# Redesigning a minibinder against a Pseudomonas DUF3077 protein

The target is a DUF3077 domain-containing protein from Pseudomonas.

Target sequence: MNKPLVTTEQKFSDYGSDGERSYVFAVNAGVGGECALNQASDLIASVLDAVKEAAMGKPLQGNQAWLVHHSLASAKAVVDALSSTYQFDDGM

Starting minibinder: MSEEVKEILEEALEKINKAKTEEERIEYAIELMEELKKYDDNPDLDIVDYFESVLDEASSLSEKSALKDLKRALQLLEVFVAIKEKKQKQ

Predicted structure:
Amino acid sequence: MNKPLVTTEQKFSDYGSDGERSYVFAVNAGVGGECALNQASDLIASVLDAVKEAAMGKPLQGNQAWLVHHSLASAKAVVDALSSTYQFDDGM
Amino acid sequence: MSEEVKEILEEALEKINKAKTEEERIEYAIELMEELKKYDDNPDLDIVDYFESVLDEASSLSEKSALKDLKRALQLLEVFVAIKEKKQKQ
């Protein structure tokens, strides 16, 4: 019976400059791991077709490029928030 | 994909994962794309195929291993998107 996997706070999408950090978004601490991973999976799924089309030469630009970038950053922040909580429990 | 392409990808991912700035990650990924061009007509598809193979393997791994592999794959995709956005900025 391992500890339940929960998020830690994970800020992302930094708009700051010159030593100031300005984060509009963060993963909330304490979200259950299953819920957080489902949301990360949904974020990835929502942009995967656009990424594949870009790889085949279709332009990735404008608001769609922004949404893809933000969705991937959000999903990665969720994974990071869970990974920091999980912390390797052996000599990995 | 060929063994050489996979090795090139894995070496680049190691550099990208260890980089401390977004600028360094983008530079390493651009180097990856230039190197892959020597082997394949469309290096962008090599990157997406690698991501999909990591996702497939992660679905059959333990929860801990899945998080580790997914983190690497997402980092690659973020850099890929950043490169595509840079090419489209006009």

Every structure here, and every verdict on whether binding rises, falls or holds, is computed rather than measured.

## Step 1: V79A

Binder V79, on helix 4, makes no lasting contact with the target. The V79A variant is predicted to outperform the starting design and is carried forward. The alanine makes no contact either, but binder L55 gains target S41 and A45, and binder E63 hydrogen-bonds to the backbone of target E34. The benefit seems indirect, perhaps a shift in how the helices settle.

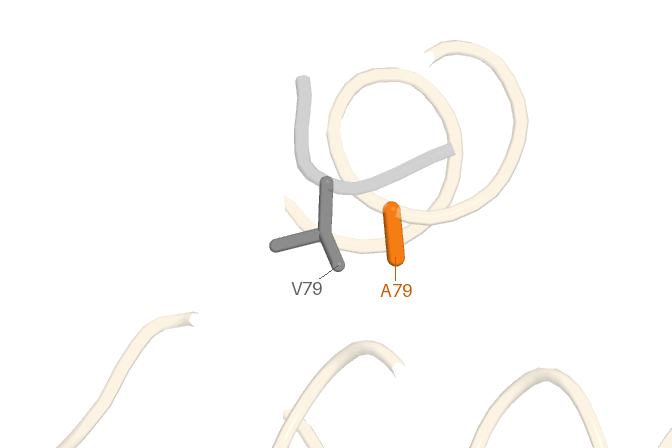
V79A, with no target residue near enough to draw; close-ups show old side chains in gray, new ones in orange and target residues in blue. Each close-up shows one of several predicted models, with close polar atoms joined by dashes; the description keeps to bonds found in a majority of the models.

## Step 2: D44F, L45R, L55A and L77Q

On helix 3, binder D44 and L45 touch target A55, while binder L55 covers target S41, I44, A45 and L48. Binder L77, on helix 4, meets target L48 and L72. With all four substitutions, the target is predicted to find a far looser partner, and no reliable complex emerges. Losing three leucines probably strips away hydrophobic surface, but no single substitution can be blamed.

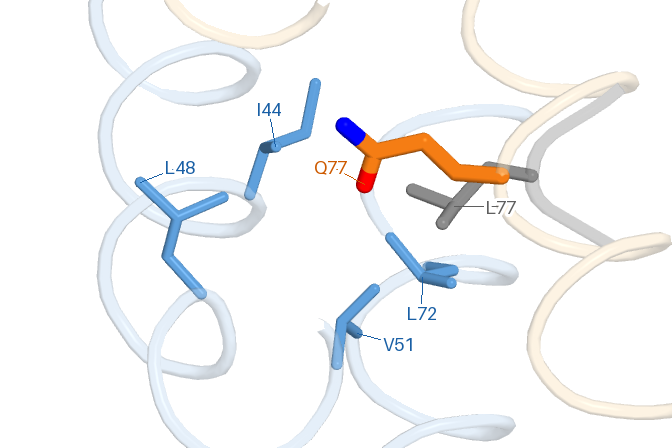
L77Q with target I44, L48, V51 and L72.

## Step 3: L45T

Binder L45 rests against target A55. The L45T variant's predicted engagement remains steady, and the substitution is not kept. Threonine lets that contact go, while binder L67 and K68 pick up target F88. The leucine appears dispensable.

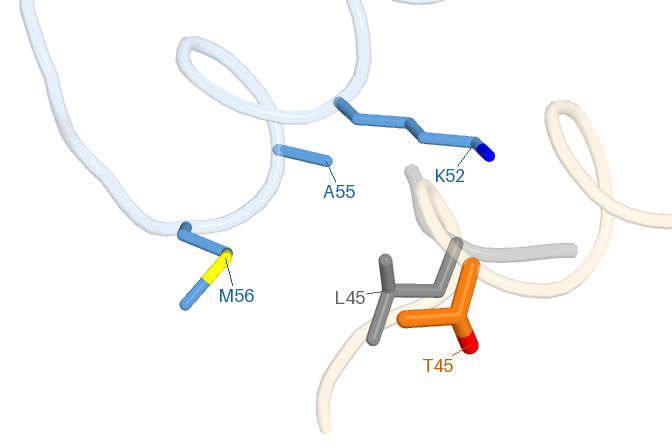
L45T with target K52, A55 and M56.

## Step 4: D44H

Binder D44 also leans on target A55. In the model, D44H looks like a much worse binder than the best design so far, with no dependable placement on the target. The ring may be too bulky here, or helix 3 may miss an aspartate that stabilizes its first turn.

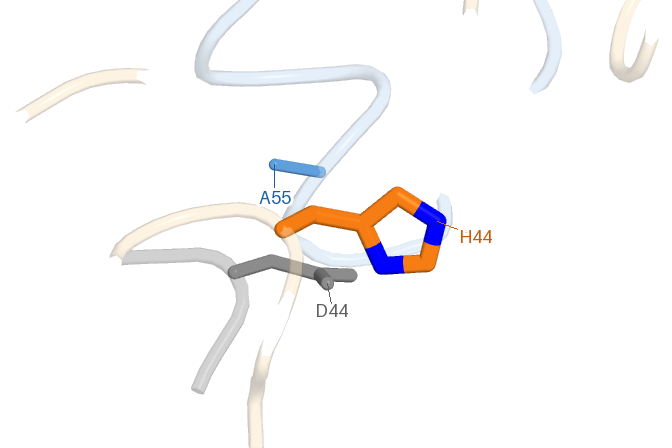
D44H beside target A55.

## Step 5: E63P, S65E, L70I and E78L

All four sit on helix 4. Binder E63 touches target L5, G33 and L37 and bonds to the backbone of E34. Binder S65 has no regular partner, L70 grazes target L37, I44 and V79, and E78 meets target L72 and K76.

This variant is predicted to underperform badly, and its position on the target becomes uncertain. Proline cannot donate a backbone hydrogen bond, which may matter, but the four effects cannot be separated.

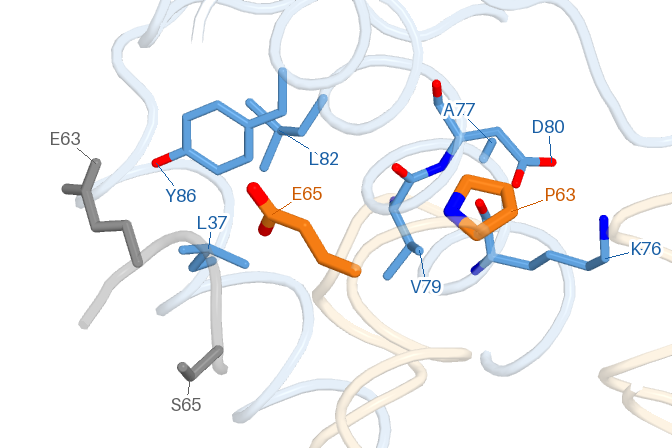
E63P and S65E, laid onto the earlier design's pose, with target residues including L37, V79, L82 and Y86.

## Step 6: N42F

Binder N42, in a loop, hydrogen-bonds to the backbone of target A55. With N42F, the target is expected to find a much looser partner, and no convincing complex forms. Phenylalanine's side chain cannot hydrogen-bond, so a polar anchor is probably lost.

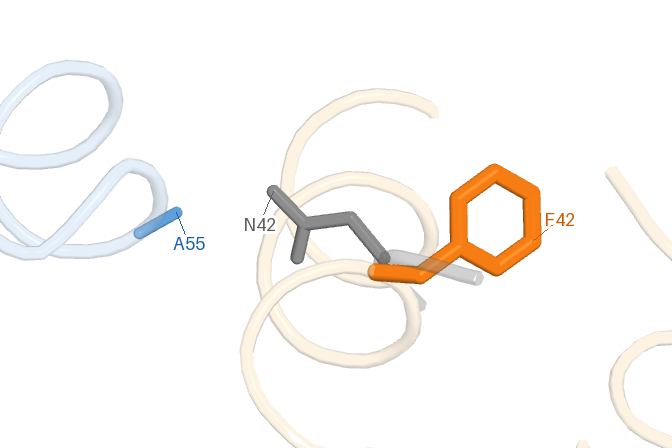
N42F beside target A55.

## Step 7: L74F

Binder L74, midway along helix 4, nestles against target I44, A75 and V79. Modelled engagement fades with L74F. The ring keeps target I44 and A75 but trades V79 for L72 and K76, suggesting that leucine's shape fits this hydrophobic patch better.

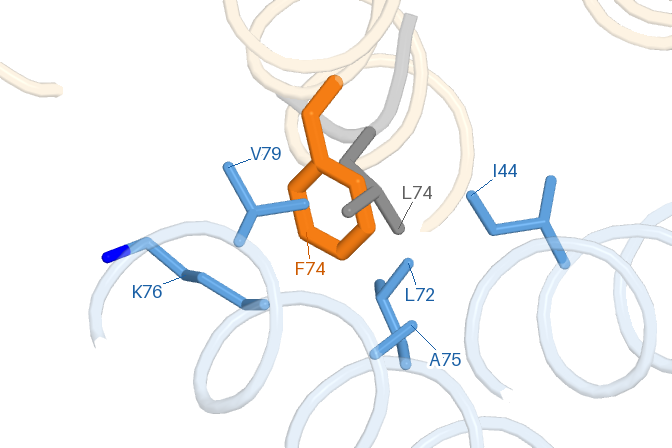
L74F with target I44, L72, A75, K76 and V79.

## Step 8: Q88L

Binder Q88, near the end of helix 4, touches target Q61. The Q88L variant's predicted binding looks neither better nor worse, so glutamine stays. Leucine only brushes target L60 and Q61, probably too lightly for its hydrophobicity to pay off.

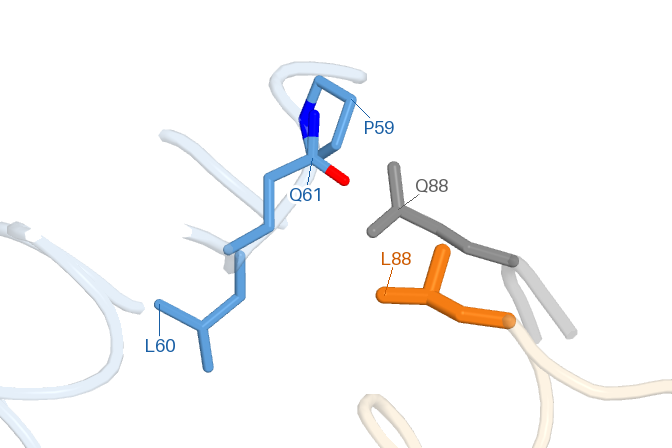
Q88L with target P59, L60 and Q61.

## Step 9: V81L

Binder V81 sits against target V68 and L72. Carrying V81L, the binder is predicted to underperform the best design so far. Although larger, leucine makes only glancing contact with target V51, V68 and L72. Compact valine seems to seat better.

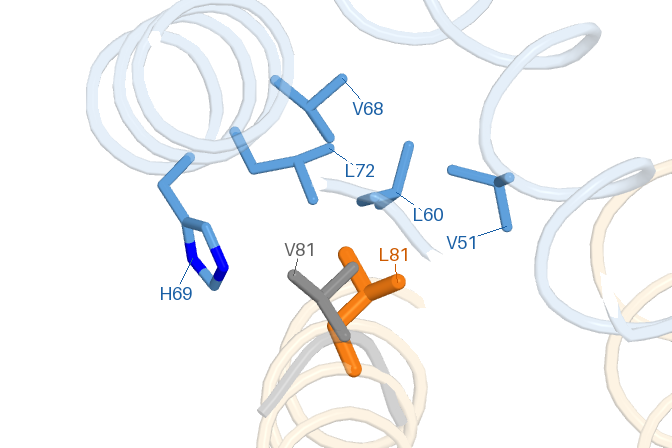
V81L with target V51, L60, V68, H69 and L72.

## Step 10: L55Y, E63Q, K64L and A66R

Binder L55 covers target S41, I44, A45 and L48. Binder E63 lies on target L5, G33 and L37, close to the like-charged E34. Binder K64 touches target Y86, and binder A66 has no stable contact.

The target is predicted to find this variant a tighter partner, and all four substitutions are carried forward. Binder Q63 sheds the negative charge and bonds to the backbone of target L5. Binder L64 touches target L5 and Y86, and R66 reaches target L37 and hydrogen-bonds to N38. Binder Y55 keeps only target S41 and A45. Less repulsion and broader contact plausibly help, but the credit belongs to the group.

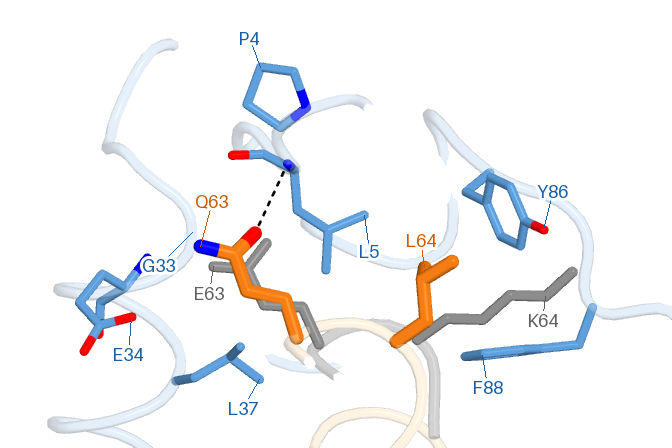
E63Q and K64L with target residues including L5, G33, E34, L37 and Y86.

## Step 11: L67E

Binder L67 is surrounded by target L5, L37, V79, L82 and F88. Predicted engagement falls sharply with L67E, leaving no trustworthy bound structure. Burying a carboxylate among such nonpolar side chains is likely very costly.

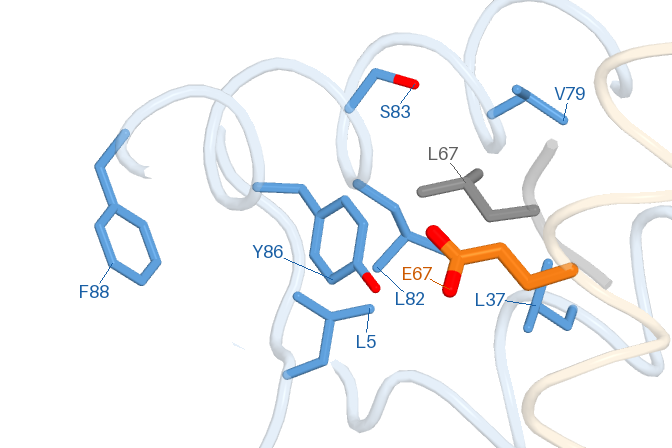
L67E with target residues including L5, L37, V79, L82 and F88.

## Step 12: E85D

Binder E85 lies against target H69 and hydrogen-bonds to it. In the model, E85D looks like a worse binder. Aspartate retains the bond but loses the close packing, probably because it is one carbon shorter.

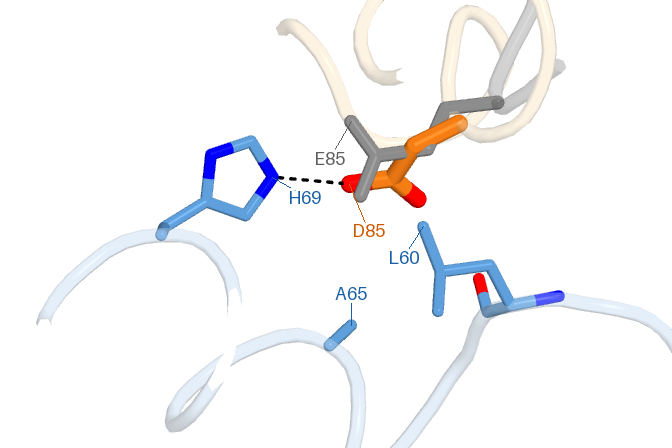
E85D with target L60, A65 and H69.

## Step 13: E85Q

The same glutamate, still paired with target H69, now becomes glutamine. E85Q is predicted to match the best design so far and is not adopted. Glutamine preserves both bond and packing, and adds a bond to the backbone of target L60. Length appears to matter more than charge here.

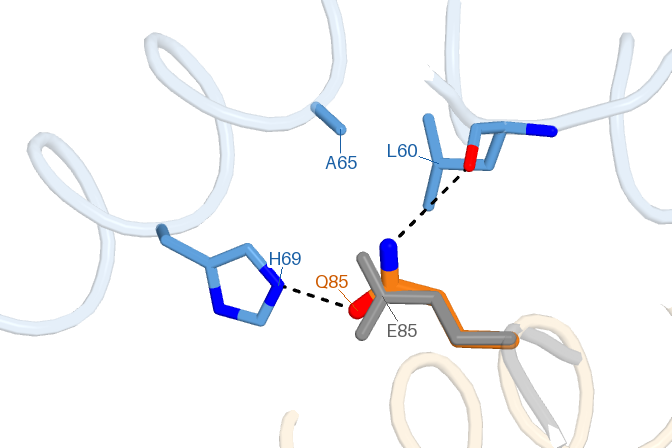
E85Q with target L60, A65 and H69.

## Step 14: Y55L

Binder Y55 touches target S41 and A45. With leucine restored, the target is expected to find a tighter partner, and this becomes the best design so far. Leucine regains target I44 and L48, which likely suit its aliphatic shape. Step 10 apparently gained despite its tyrosine.

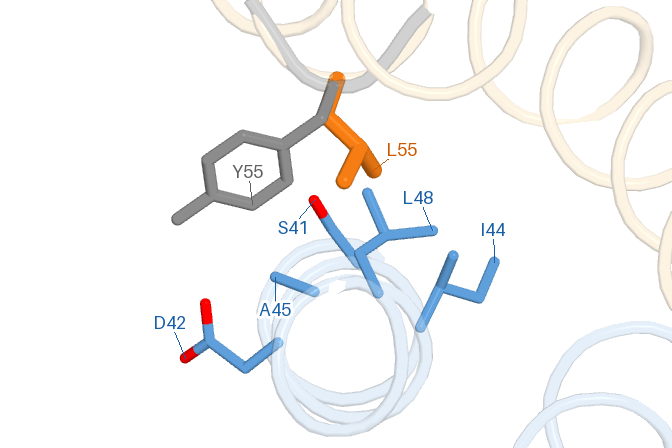
Y55L with target S41, D42, I44, A45 and L48.

## Step 15: A73L

Binder A73, on helix 4, has no persistent target contact. Computed engagement weakens with A73L. Leucine finds no partner either, while binder L55 loses target L48, binder L77 loses target V51 and binder F80 loses target A55. The added bulk may nudge neighbors out of place.

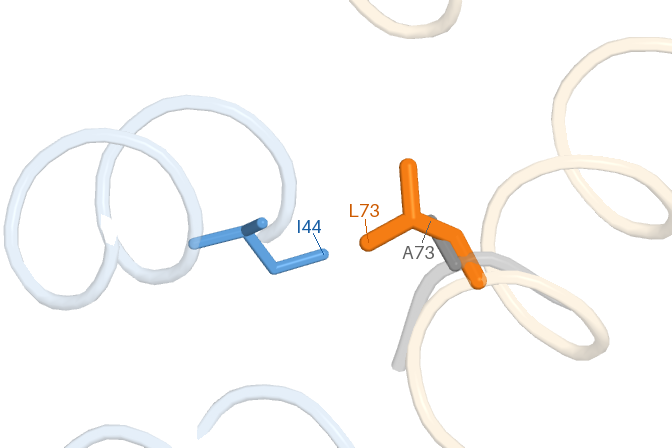
A73L near target I44.

## Step 16: D44S, Q63P, K71R and E78M

Binder D44 touches target A55, and binder Q63 touches target L5, G33 and L37. Binder K71 meets target V79, and binder E78 meets target L72.

The combination looks like a worse binder in the model. Binder S44 keeps its contact, R71 adds target F88 and M78 adds target K76, but P63 swaps its predecessor's partners for target E34. That exchange may be costly, though it is not tested alone.

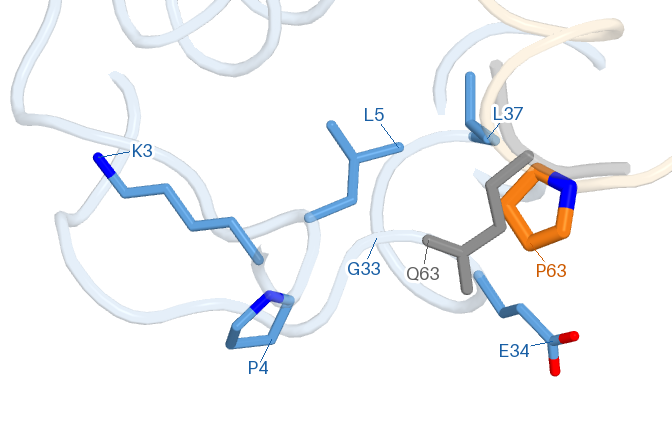
Q63P with target residues including L5, G33, E34 and L37.

## Step 17: Q63E

Binder Q63 rests on target L5, G33 and L37. Carrying Q63E, the binder is predicted to underperform the best design so far. Glutamate keeps those contacts and even bonds to the backbones of target L5 and E34, but brings negative charge close to E34. Repulsion probably outweighs the bonds, supporting a role for E63Q in step 10.

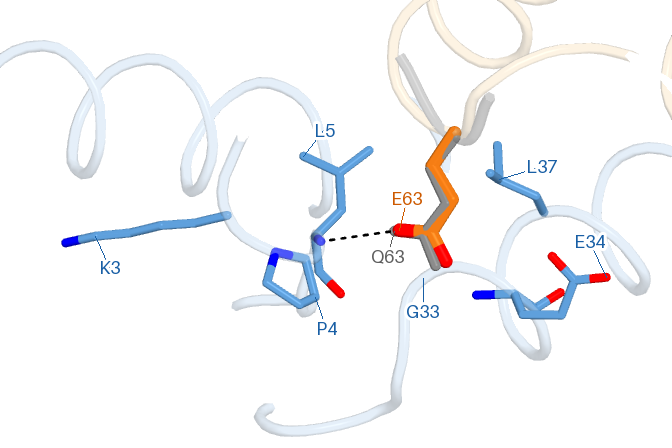
Q63E with target residues including L5, G33, E34 and L37.

## Step 18: E78M

Binder E78 lies against target L72. With E78M, the target is predicted to find an essentially unchanged partner, so glutamate stays. Methionine touches both target L72 and K76, suggesting that the charge is not essential and that this substitution was not the main problem in step 16.

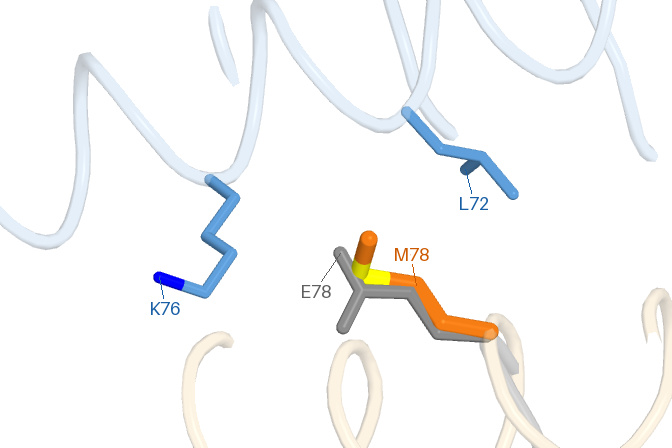
E78M with target L72 and K76.

## The best design

The design from step 14 is best overall. It carries E63Q, K64L, A66R and V79A, and is predicted to bind far better than the starting design.

Final sequence: MSEEVKEILEEALEKINKAKTEEERIEYAIELMEELKKYDDNPDLDIVDYFESVLDEASSLSQLSRLKDLKRALQLLEAFVAIKEKKQKQ

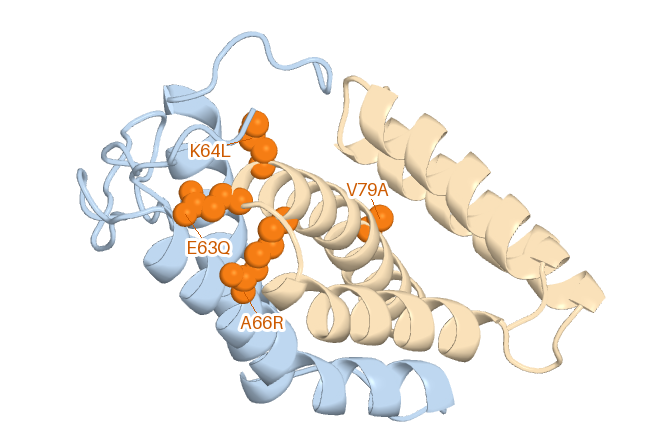
The final complex, with the target in pale blue, the binder in pale orange and side chains that differ from the start as orange spheres.

## What this target wants

The predictions favor an aliphatic face on helices 3 and 4. Binder L55 covers target I44 and L48, and binder L67 fills the patch around target L5, L37, V79 and L82. Binder L74 meets target I44, A75 and V79, while binder V81 sits against target V68 and L72. Fit counts for more than size: aromatics at binder positions 55 and 74, leucine at 73 or 81, and a negative charge at 67 all fare worse.

Around that core, the predictions favor keeping binder N42 and D44 beside target A55 and avoiding rings there. Binder position 85 prefers glutamate or glutamine, long enough to lie against target H69, and position 63 prefers neutral glutamine near target E34. Binder L64 and R66 belong to the favored design but were never tested singly, while A79 seems to help indirectly. Binder positions 45, 78 and 88 show some room for variation.